# Fitting a nanobody to the strands and helix of a UPF0033 domain

A methionine on a β-strand, its flexible, nonpolar side chain lying near a helix, was the landmark of this site on the target, a UPF0033 domain-containing protein. All structures and binding changes described here were computed predictions, not laboratory observations.

Target sequence: MSQEQQMDETADRQLDITAETCPMTFVRTRLALDRMQPGEVLQVLMKGEEPRRNVPRTATEQGHTVLEMVELPEGLTRLRLRKGPA

Starting nanobody: QVQLVESGGGLVQAGGSLRLSCAASGSISSILLTGWYRQAPGKQRELVAAIGFIHSTTYADSVKGRFTISRGNAKNTVYLQMNSLSVEDTAVYYCAAALRWYEEAIRRNEFYDYWGQGTQVTVSS

Folding the sequences together gives this model.
């Protein structure tokens, strides 16, 4: 039995936006990425259909890479982003 | 549940073109990755092209510059435009879909959860 479904410890930074709604889901994700170095990995935990659709899209538009996106129980989604060079 | 139906296969002369369509139904908003695979007689099924929900595309080296994967305006259809066909492209082509996204798993056929029945493409010389 795996441990609790928590954020993966292999990411360089972790962000929990499960209590947020638009636009704060985007704002907090953008701010976290802005403080990171290229190549670093951000793990984002989010809840709901809107951030699942929009957070990876906006991150990709800003030059970051979606490494992983999976649904978890209770409407949660785990997203891993690699900070892009530019 | 997702159902996939391929269409557009057939017989074509070498040098010709063909466009395959993959129509998805069911829980299509959950699809994060759609791919085209092909299997020639006596060979293993191999990735041809894939398109992600963020419009990223991946191609097998053997088809780069000749094949183009795209998504239709209605979002329930994915196309494979195949140009400059040769006899080596003869195969059954399968549409596949995954409800997960892992960048490193796009080329692994075990990653895809749903498969269509296949459509035959035959290229004559």
């Amino acid at each position: 039995m795996s441990q609790e479904q928590q954020m993966d410890e292999t990411a360089d930074r972790q962000l929990d936006i499960t209590a947020e709604t638009c636009p704060m889901t985007f704002v907090r994700t953008r701010l976290a990425l802005d403080r990171m170095q290229p190549g670093e990995v951000l793990q984002v935990l989010m809840k709901g259909e809107e951030p699942r659709r929009n957070v990876p899209r906006t991150a990709t538009e800003q030059g970051h890479t979606v490494l992983e996106m999976v649904e978890l129980p209770e409407g949660l989604t785990r997203l891993r982003l690699r900070k892009g060079p530019a | 549940q997702v159902q996939l139906v391929e269409s557009g296969g057939g017989l074509v002369q070498a040098g010709g073109s063909l466009r395959l369509s993959c129509a998805a139904s069911g829980s299509i908003s959950s699809i994060l990755l759609t791919g085209w695979y092909r299997q020639a007689p006596g060979k293993q099924r191999e990735l041809v092209a894939a398109i992600g929900f963020i419009h990223s595309t991946t191609y097998a080296d053997s088809v780069k510059g000749r094949f183009t994967i795209s998504r239709g305006n209605a979002k329930n259809t994915v196309y494979l435009q195949m140009n400059s066909l040769s006899v080596e492209d003869t195969a059954v082509y399968y549409c596949a879909a995954a409800l997960r996204w892992y960048e490193e798993a796009i080329r692994r056929n075990e990653f895809y959860d749903y498969w269509g029945q296949g459509t035959q493409v035959t290229v004559s010389s």

Numbering runs sequentially along each chain, without an antibody scheme, and residues belong to the binder unless marked as the target's. The nanobody's three binding loops, CDR1, CDR2 and CDR3, converged on that methionine, target Met69. Each round compared a variant with the parent sequence, the best design up to that point.

## CDR3 and its neighbours along the strand

Given R100V+W101L in CDR3, the model expected diminished binding, and the parent sequence stayed. Arg100 had only grazed target Met69 and Val70. Trp101 had packed against target Val66 and Glu68, hydrogen-bonded to the former's backbone, and paired its own backbone with target Met69. The variant could not be placed reliably. Leucine may have covered too little of the strand, although the two substitutions were not separated.

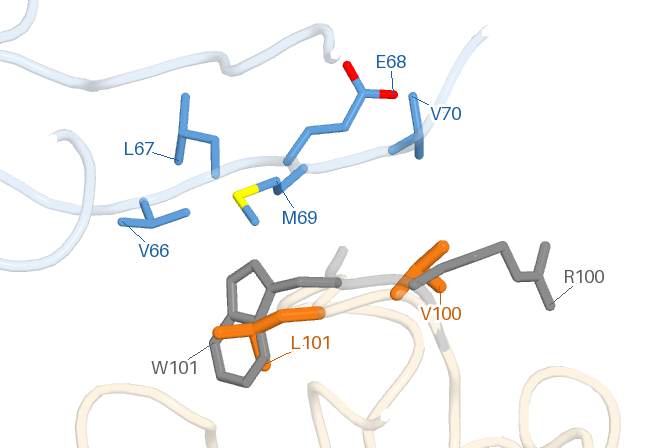
R100V+W101L overlaid on the parent's pose near target Val66 to Val70, with old side chains gray, new ones orange and target residues blue. Only one of the repeated predictions is pictured each time, with dashes for its possible hydrogen bonds; some don't hold up in repeat predictions, and the text doesn't count them.

The next round considered S30N+I54P, which tended to worsen predicted binding and was dropped. Ser30 in CDR1 had brushed target Arg52, while Ile54 in CDR2 had rested on target Val66. No dependable pose emerged. Proline restricts the backbone and could have reshaped CDR2, but an effect of Asn30 remained possible.

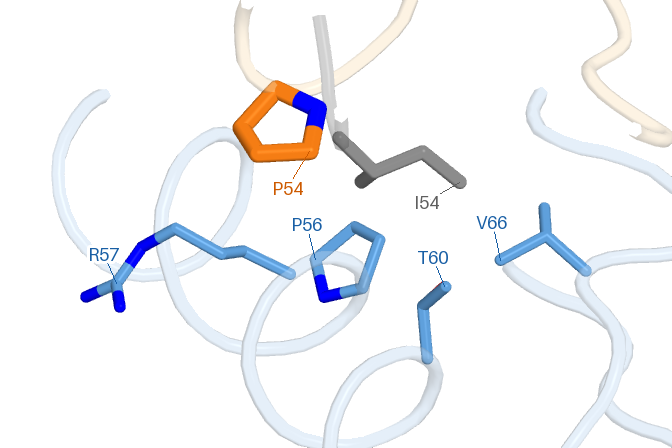
I54P beside target Pro56, Arg57, Thr60 and Val66.

Y102D likely made the nanobody a looser binder, by the model's estimate, and was discarded. Tyr102 in CDR3 had lain against target Glu68 and Val70, hydrogen-bonding to the glutamate. The new contacts were uncertain, but aspartate plausibly gave up that packing and set one negative charge near another.

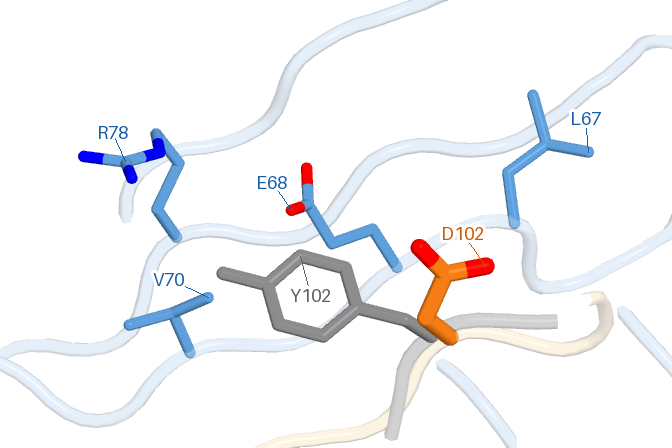
Y102D with target Leu67, Glu68, Val70 and Arg78.

Carrying W101P, the modelled complex appeared less stable, so the parent sequence stood. The variant had no trustworthy pose. Proline lacks both an aromatic ring and a backbone NH, so it probably compromised the packing on target Val66 along with the backbone pairing at target Met69.

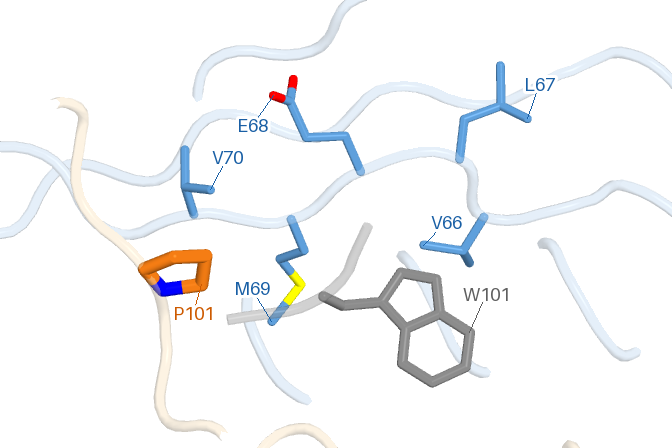
W101P superimposed on the parent's pose along target Val66 to Val70.

Grafting L32D+Y102R onto the parent sequence loosened its predicted grip, and neither was kept. Leu32 in CDR1 had leaned on target Met69, and Tyr102 on target Glu68 and Val70. The model could not settle on a placement. Charged groups are costly to strip of water, so either substitution may have suited these partly nonpolar contacts poorly.

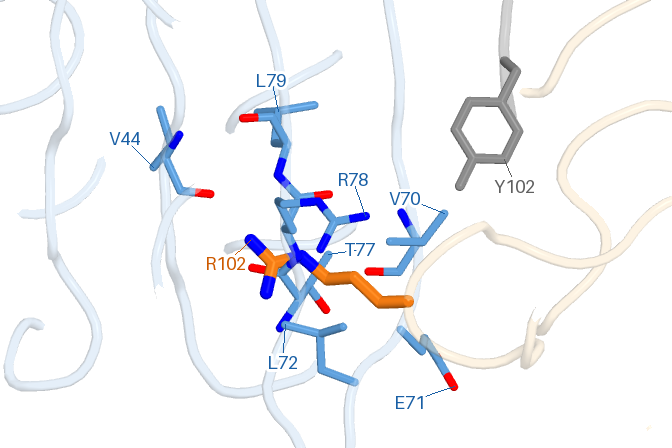
Y102R overlaid on the parent's pose near target Val70, Glu71 and Arg78.

Given F53W+R100Y+Y102R+E103D, the expected binding was weaker, and the set was rejected. Phe53 in CDR2 had bridged target Pro56 in the helix and target Met69. Glu103 in CDR3 had packed and paired backbones with target Leu67, also forming a salt bridge to target Arg82. With Arg100 and Tyr102 replaced too, and no reliable structure, the loss could not be assigned.

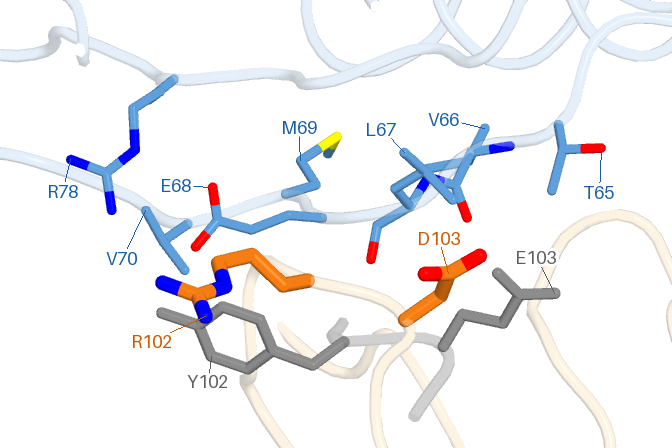
Y102R+E103D on the parent's pose beside target Thr65 to Val70 and Arg78.

## Between the helix and the strand

Next came I54L+W101F, which tended to improve predicted binding and became the parent sequence. Leu54 kept isoleucine's contact with target Val66 and also reached target Pro56 and Arg57. Phe101 gave up tryptophan's side-chain hydrogen bond and packed on target Val66 and Leu67, still pairing backbones with target Met69. Elsewhere, Phe53 picked up target Val66 and Tyr102 met target Met7. Better nonpolar fit may have outweighed the lost bond, though the credit belonged to the pair.

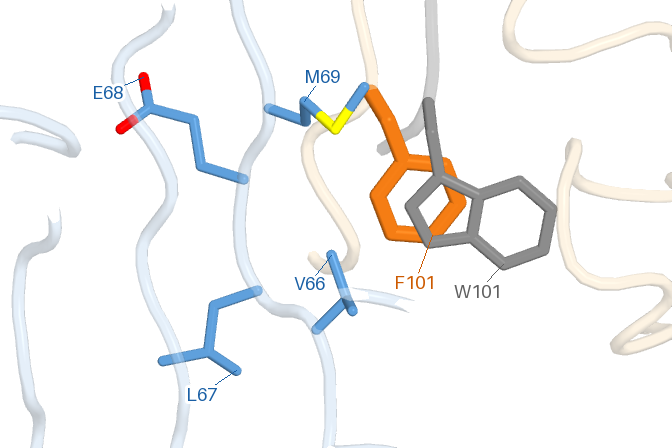
W101F against target Val66, Leu67, Glu68 and Met69.

F101S+E104K likely made a far looser binder, as modelled, and was set aside. Glu104 in CDR3 had held no lasting contact, whereas Phe101 had covered target Val66 and Leu67. The variant's placement was unresolved. Trading that ring for a small, polar serine seemed the likelier cause, but the charge reversal could also have mattered.

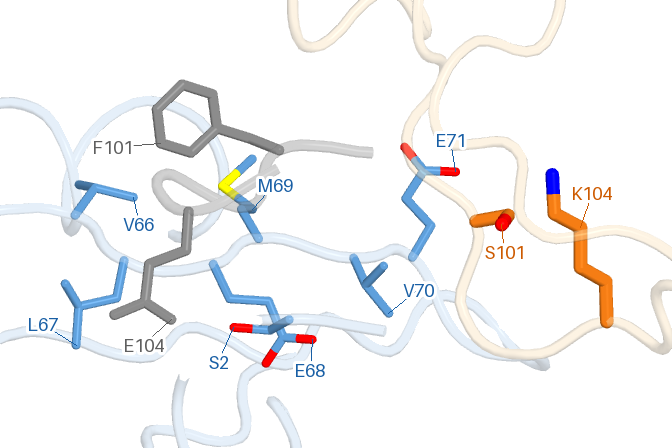
F101S+E104K laid over the parent's pose, with target Ser2 and Val66 to Glu71.

Carrying E104Y, the computed complex appeared more stable, and the substitution was carried forward. Where glutamate had lacked a steady partner, tyrosine just skimmed target Gln6 and Glu68. Meanwhile, Phe53 lost target Val66 and Tyr102 lost target Met7. These contacts did not explain the gain.

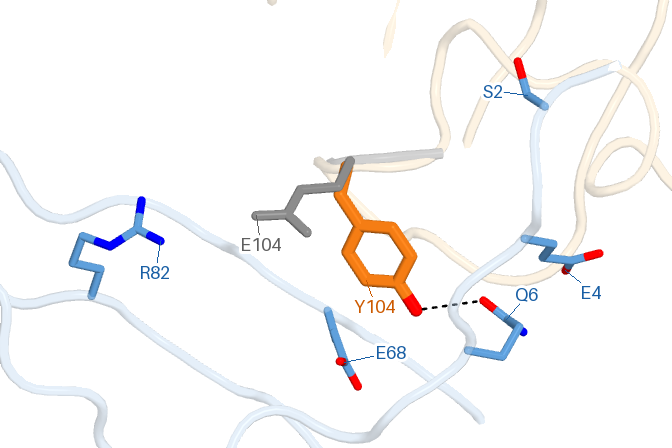
E104Y near target Gln6, Glu68 and Arg82.

Grafting F101M+F111K onto the new parent sequence greatly loosened its predicted grip, so both were dropped. Phe101 had sat on target Val66 and Leu67, while Phe111, further along CDR3, had scarcely reached target Glu4. No convincing pose was found. A flexible methionine may have been a poor stand-in for a flat ring, although the lysine's share was unknown.

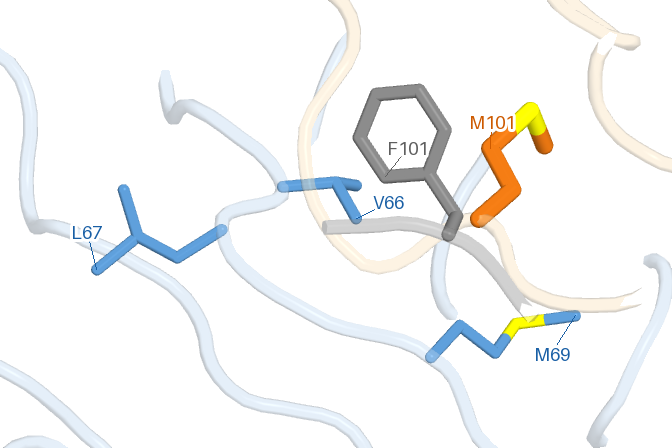
F101M superimposed on the parent's pose at target Val66, Leu67 and Met69.

Given L54M, the model expected reduced binding, and leucine stayed. Both side chains packed on target Pro56 and Arg57, and Phe53 even regained target Val66, so the contacts offered no clear explanation. Perhaps the unbranched methionine paid more to be held in one conformation.

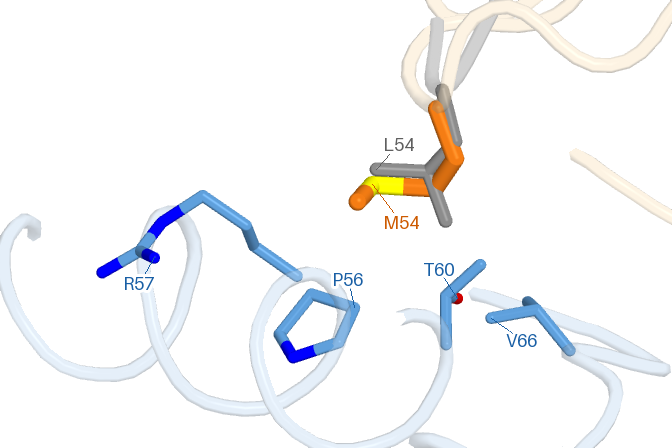
L54M beside target Pro56, Arg57, Thr60 and Val66.

## Around target Leu67 and Met69

Another round considered E103L, which tended to strengthen computed binding and entered the parent sequence. By then, Glu103 no longer showed its salt bridge to target Arg82. Leucine preserved the packing and backbone hydrogen bond with target Leu67, and Leu54 recovered target Val66. A nonpolar side chain presumably suited the target's leucine better than an unpaired charge did.

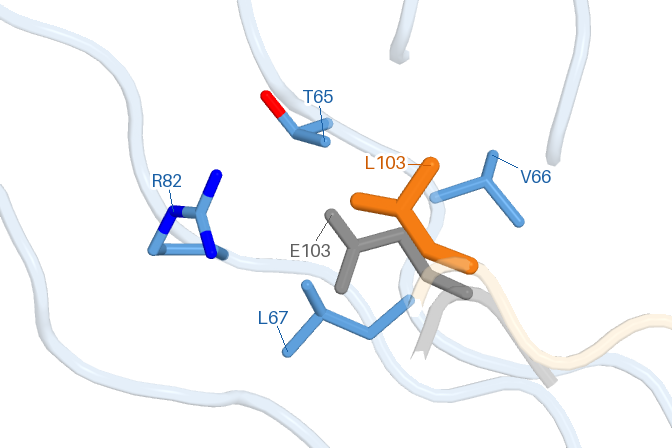
E103L with target Thr65, Val66, Leu67 and Arg82.

F101L likely made the nanobody a much looser binder in the prediction, and it was rejected. Leu101 retained the backbone bond to target Met69 but lost the ring's contact with target Val66, which Leu54 also released. Tyr104 gained target Met7. As a lone substitution, this suggested that hydrophobicity and backbone pairing were not enough at position 101: the ring's size and shape seemed to matter.

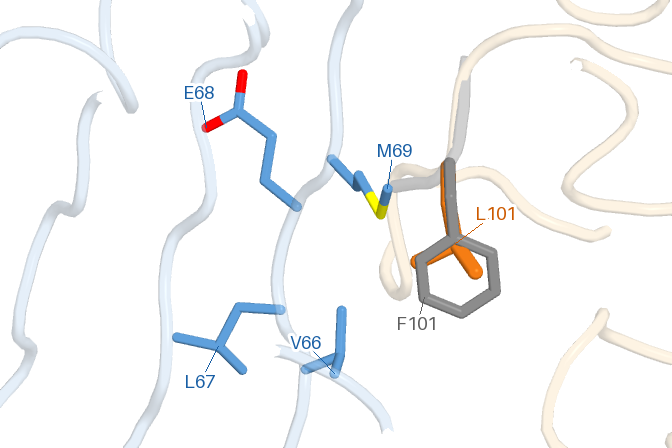
F101L against target Val66, Leu67, Glu68 and Met69.

Carrying L32Q, the modelled complex appeared far less stable, and Leu32 remained. Leucine had packed on target Met69, whereas glutamine hardly reached it, and Leu54 slipped off target Val66. A polar amide was probably a poor partner for the greasy methionine, consistent with the earlier variant containing Asp32.

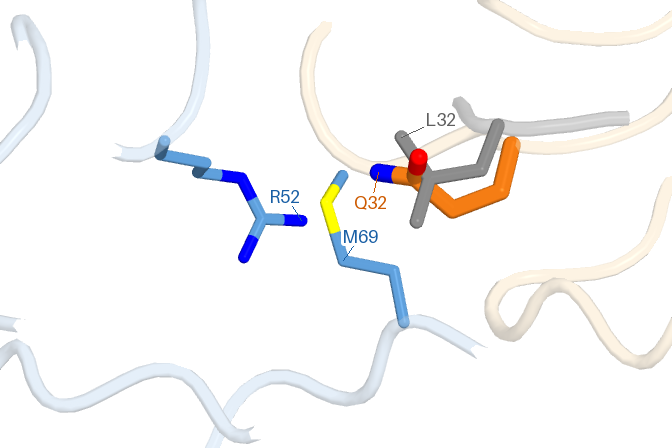
L32Q near target Arg52 and Met69.

Grafting S29T+L32V+F53Q+Y104F onto the parent sequence sharply weakened its predicted hold, and none was retained. Ser29 in CDR1 had grazed target Arg52, Leu32 and Phe53 had shared target Met69, and Tyr104 had by then settled on target Leu67, hydrogen-bonding to target Arg82. The new geometry was uncertain. Thinner packing around the methionine or loss of the tyrosine hydroxyl could each have contributed.

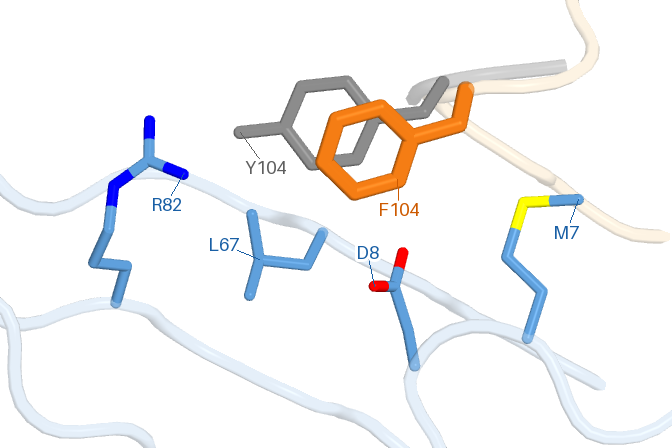
Y104F on the parent's pose near target Met7, Asp8, Leu67 and Arg82.

Given L103F+Y104V, the model expected greatly diminished binding, leaving the parent sequence in place. Leu103 and Tyr104 had both rested on target Leu67, and the variant yielded no credible pose. Phenylalanine may have crowded the strand, while valine could not supply the hydrogen bond to target Arg82, but neither effect was isolated.

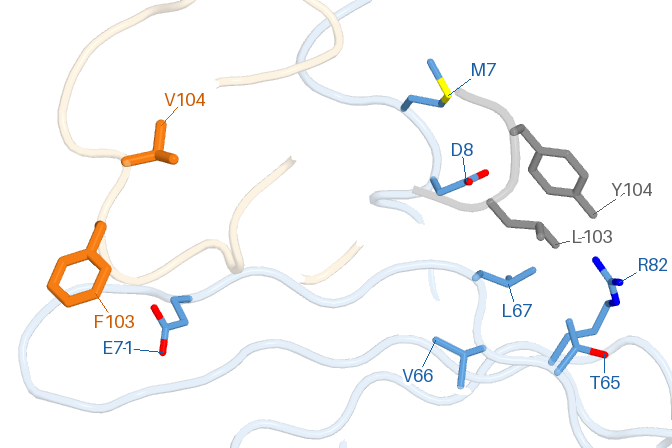
L103F+Y104V overlaid on the parent's pose near target Thr65, Val66, Leu67 and Arg82.

Then came L54I+H55D+Y102L+Y104E, which tended to improve predicted binding and was adopted. Ile54 kept target Pro56 and Val66 while trading target Arg57 for Thr60, and Phe53 regained target Val66. Position 55 in CDR2 had no steady partner before or after. Leu102 stayed on target Glu68, but both it and Arg100 lost target Val70, and Glu104 gave up tyrosine's contacts with target Leu67 and Arg82. CDR2 may have seated better, yet the contacts did not clearly explain the gain, and no single substitution could claim it.

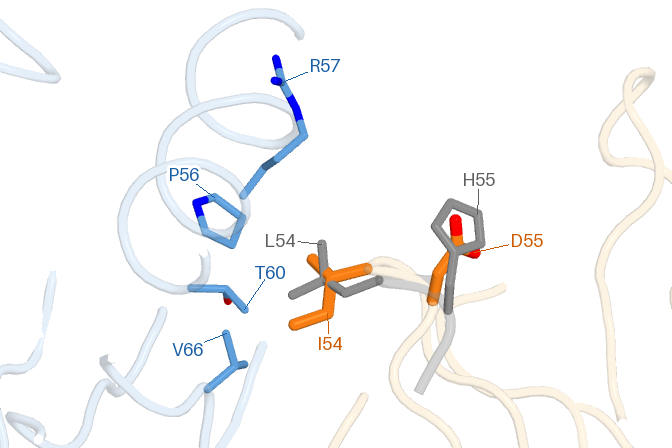
L54I+H55D beside target Pro56, Arg57, Thr60 and Val66.

## The interface as a whole

That variant was the best overall, with far better predicted binding than the start and a confidently modelled interface. Positions 54 and 104 had returned to their starting residues, leaving H55D+W101F+Y102L+E103L.

Final nanobody: QVQLVESGGGLVQAGGSLRLSCAASGSISSILLTGWYRQAPGKQRELVAAIGFIDSTTYADSVKGRFTISRGNAKNTVYLQMNSLSVEDTAVYYCAAALRFLLEAIRRNEFYDYWGQGTQVTVSS

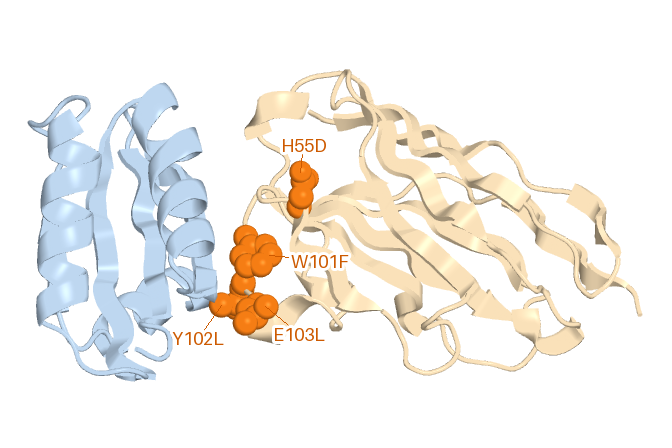
The final complex, with the target pale blue, the binder pale orange and side chains that differ from the start as orange spheres.

The predictions favored a binder that paired its backbone with the target's strand and surrounded it with well-fitted nonpolar side chains. Positions 101 and 103 made the backbone bonds, to target Met69 and Leu67 respectively. The best variants carried phenylalanine at 101, over target Val66, and leucine at 103. Leu32 and Phe53 covered target Met69, while a branched isoleucine or leucine at 54 linked the target's helix and strand. Position 102 accommodated tyrosine or leucine, and the value of tyrosine at 104 seemed to depend on context.

The predictions disfavored non-aromatic residues at 101, polar ones at 32, and methionine at 54. Variants with a charge at 102, proline at 54 or a replacement for Phe53 also ranked lower, though mostly alongside other substitutions. Overall, the model appeared to reward close nonpolar fit around target Val66, Leu67 and Met69 more than side-chain hydrogen bonds or salt bridges.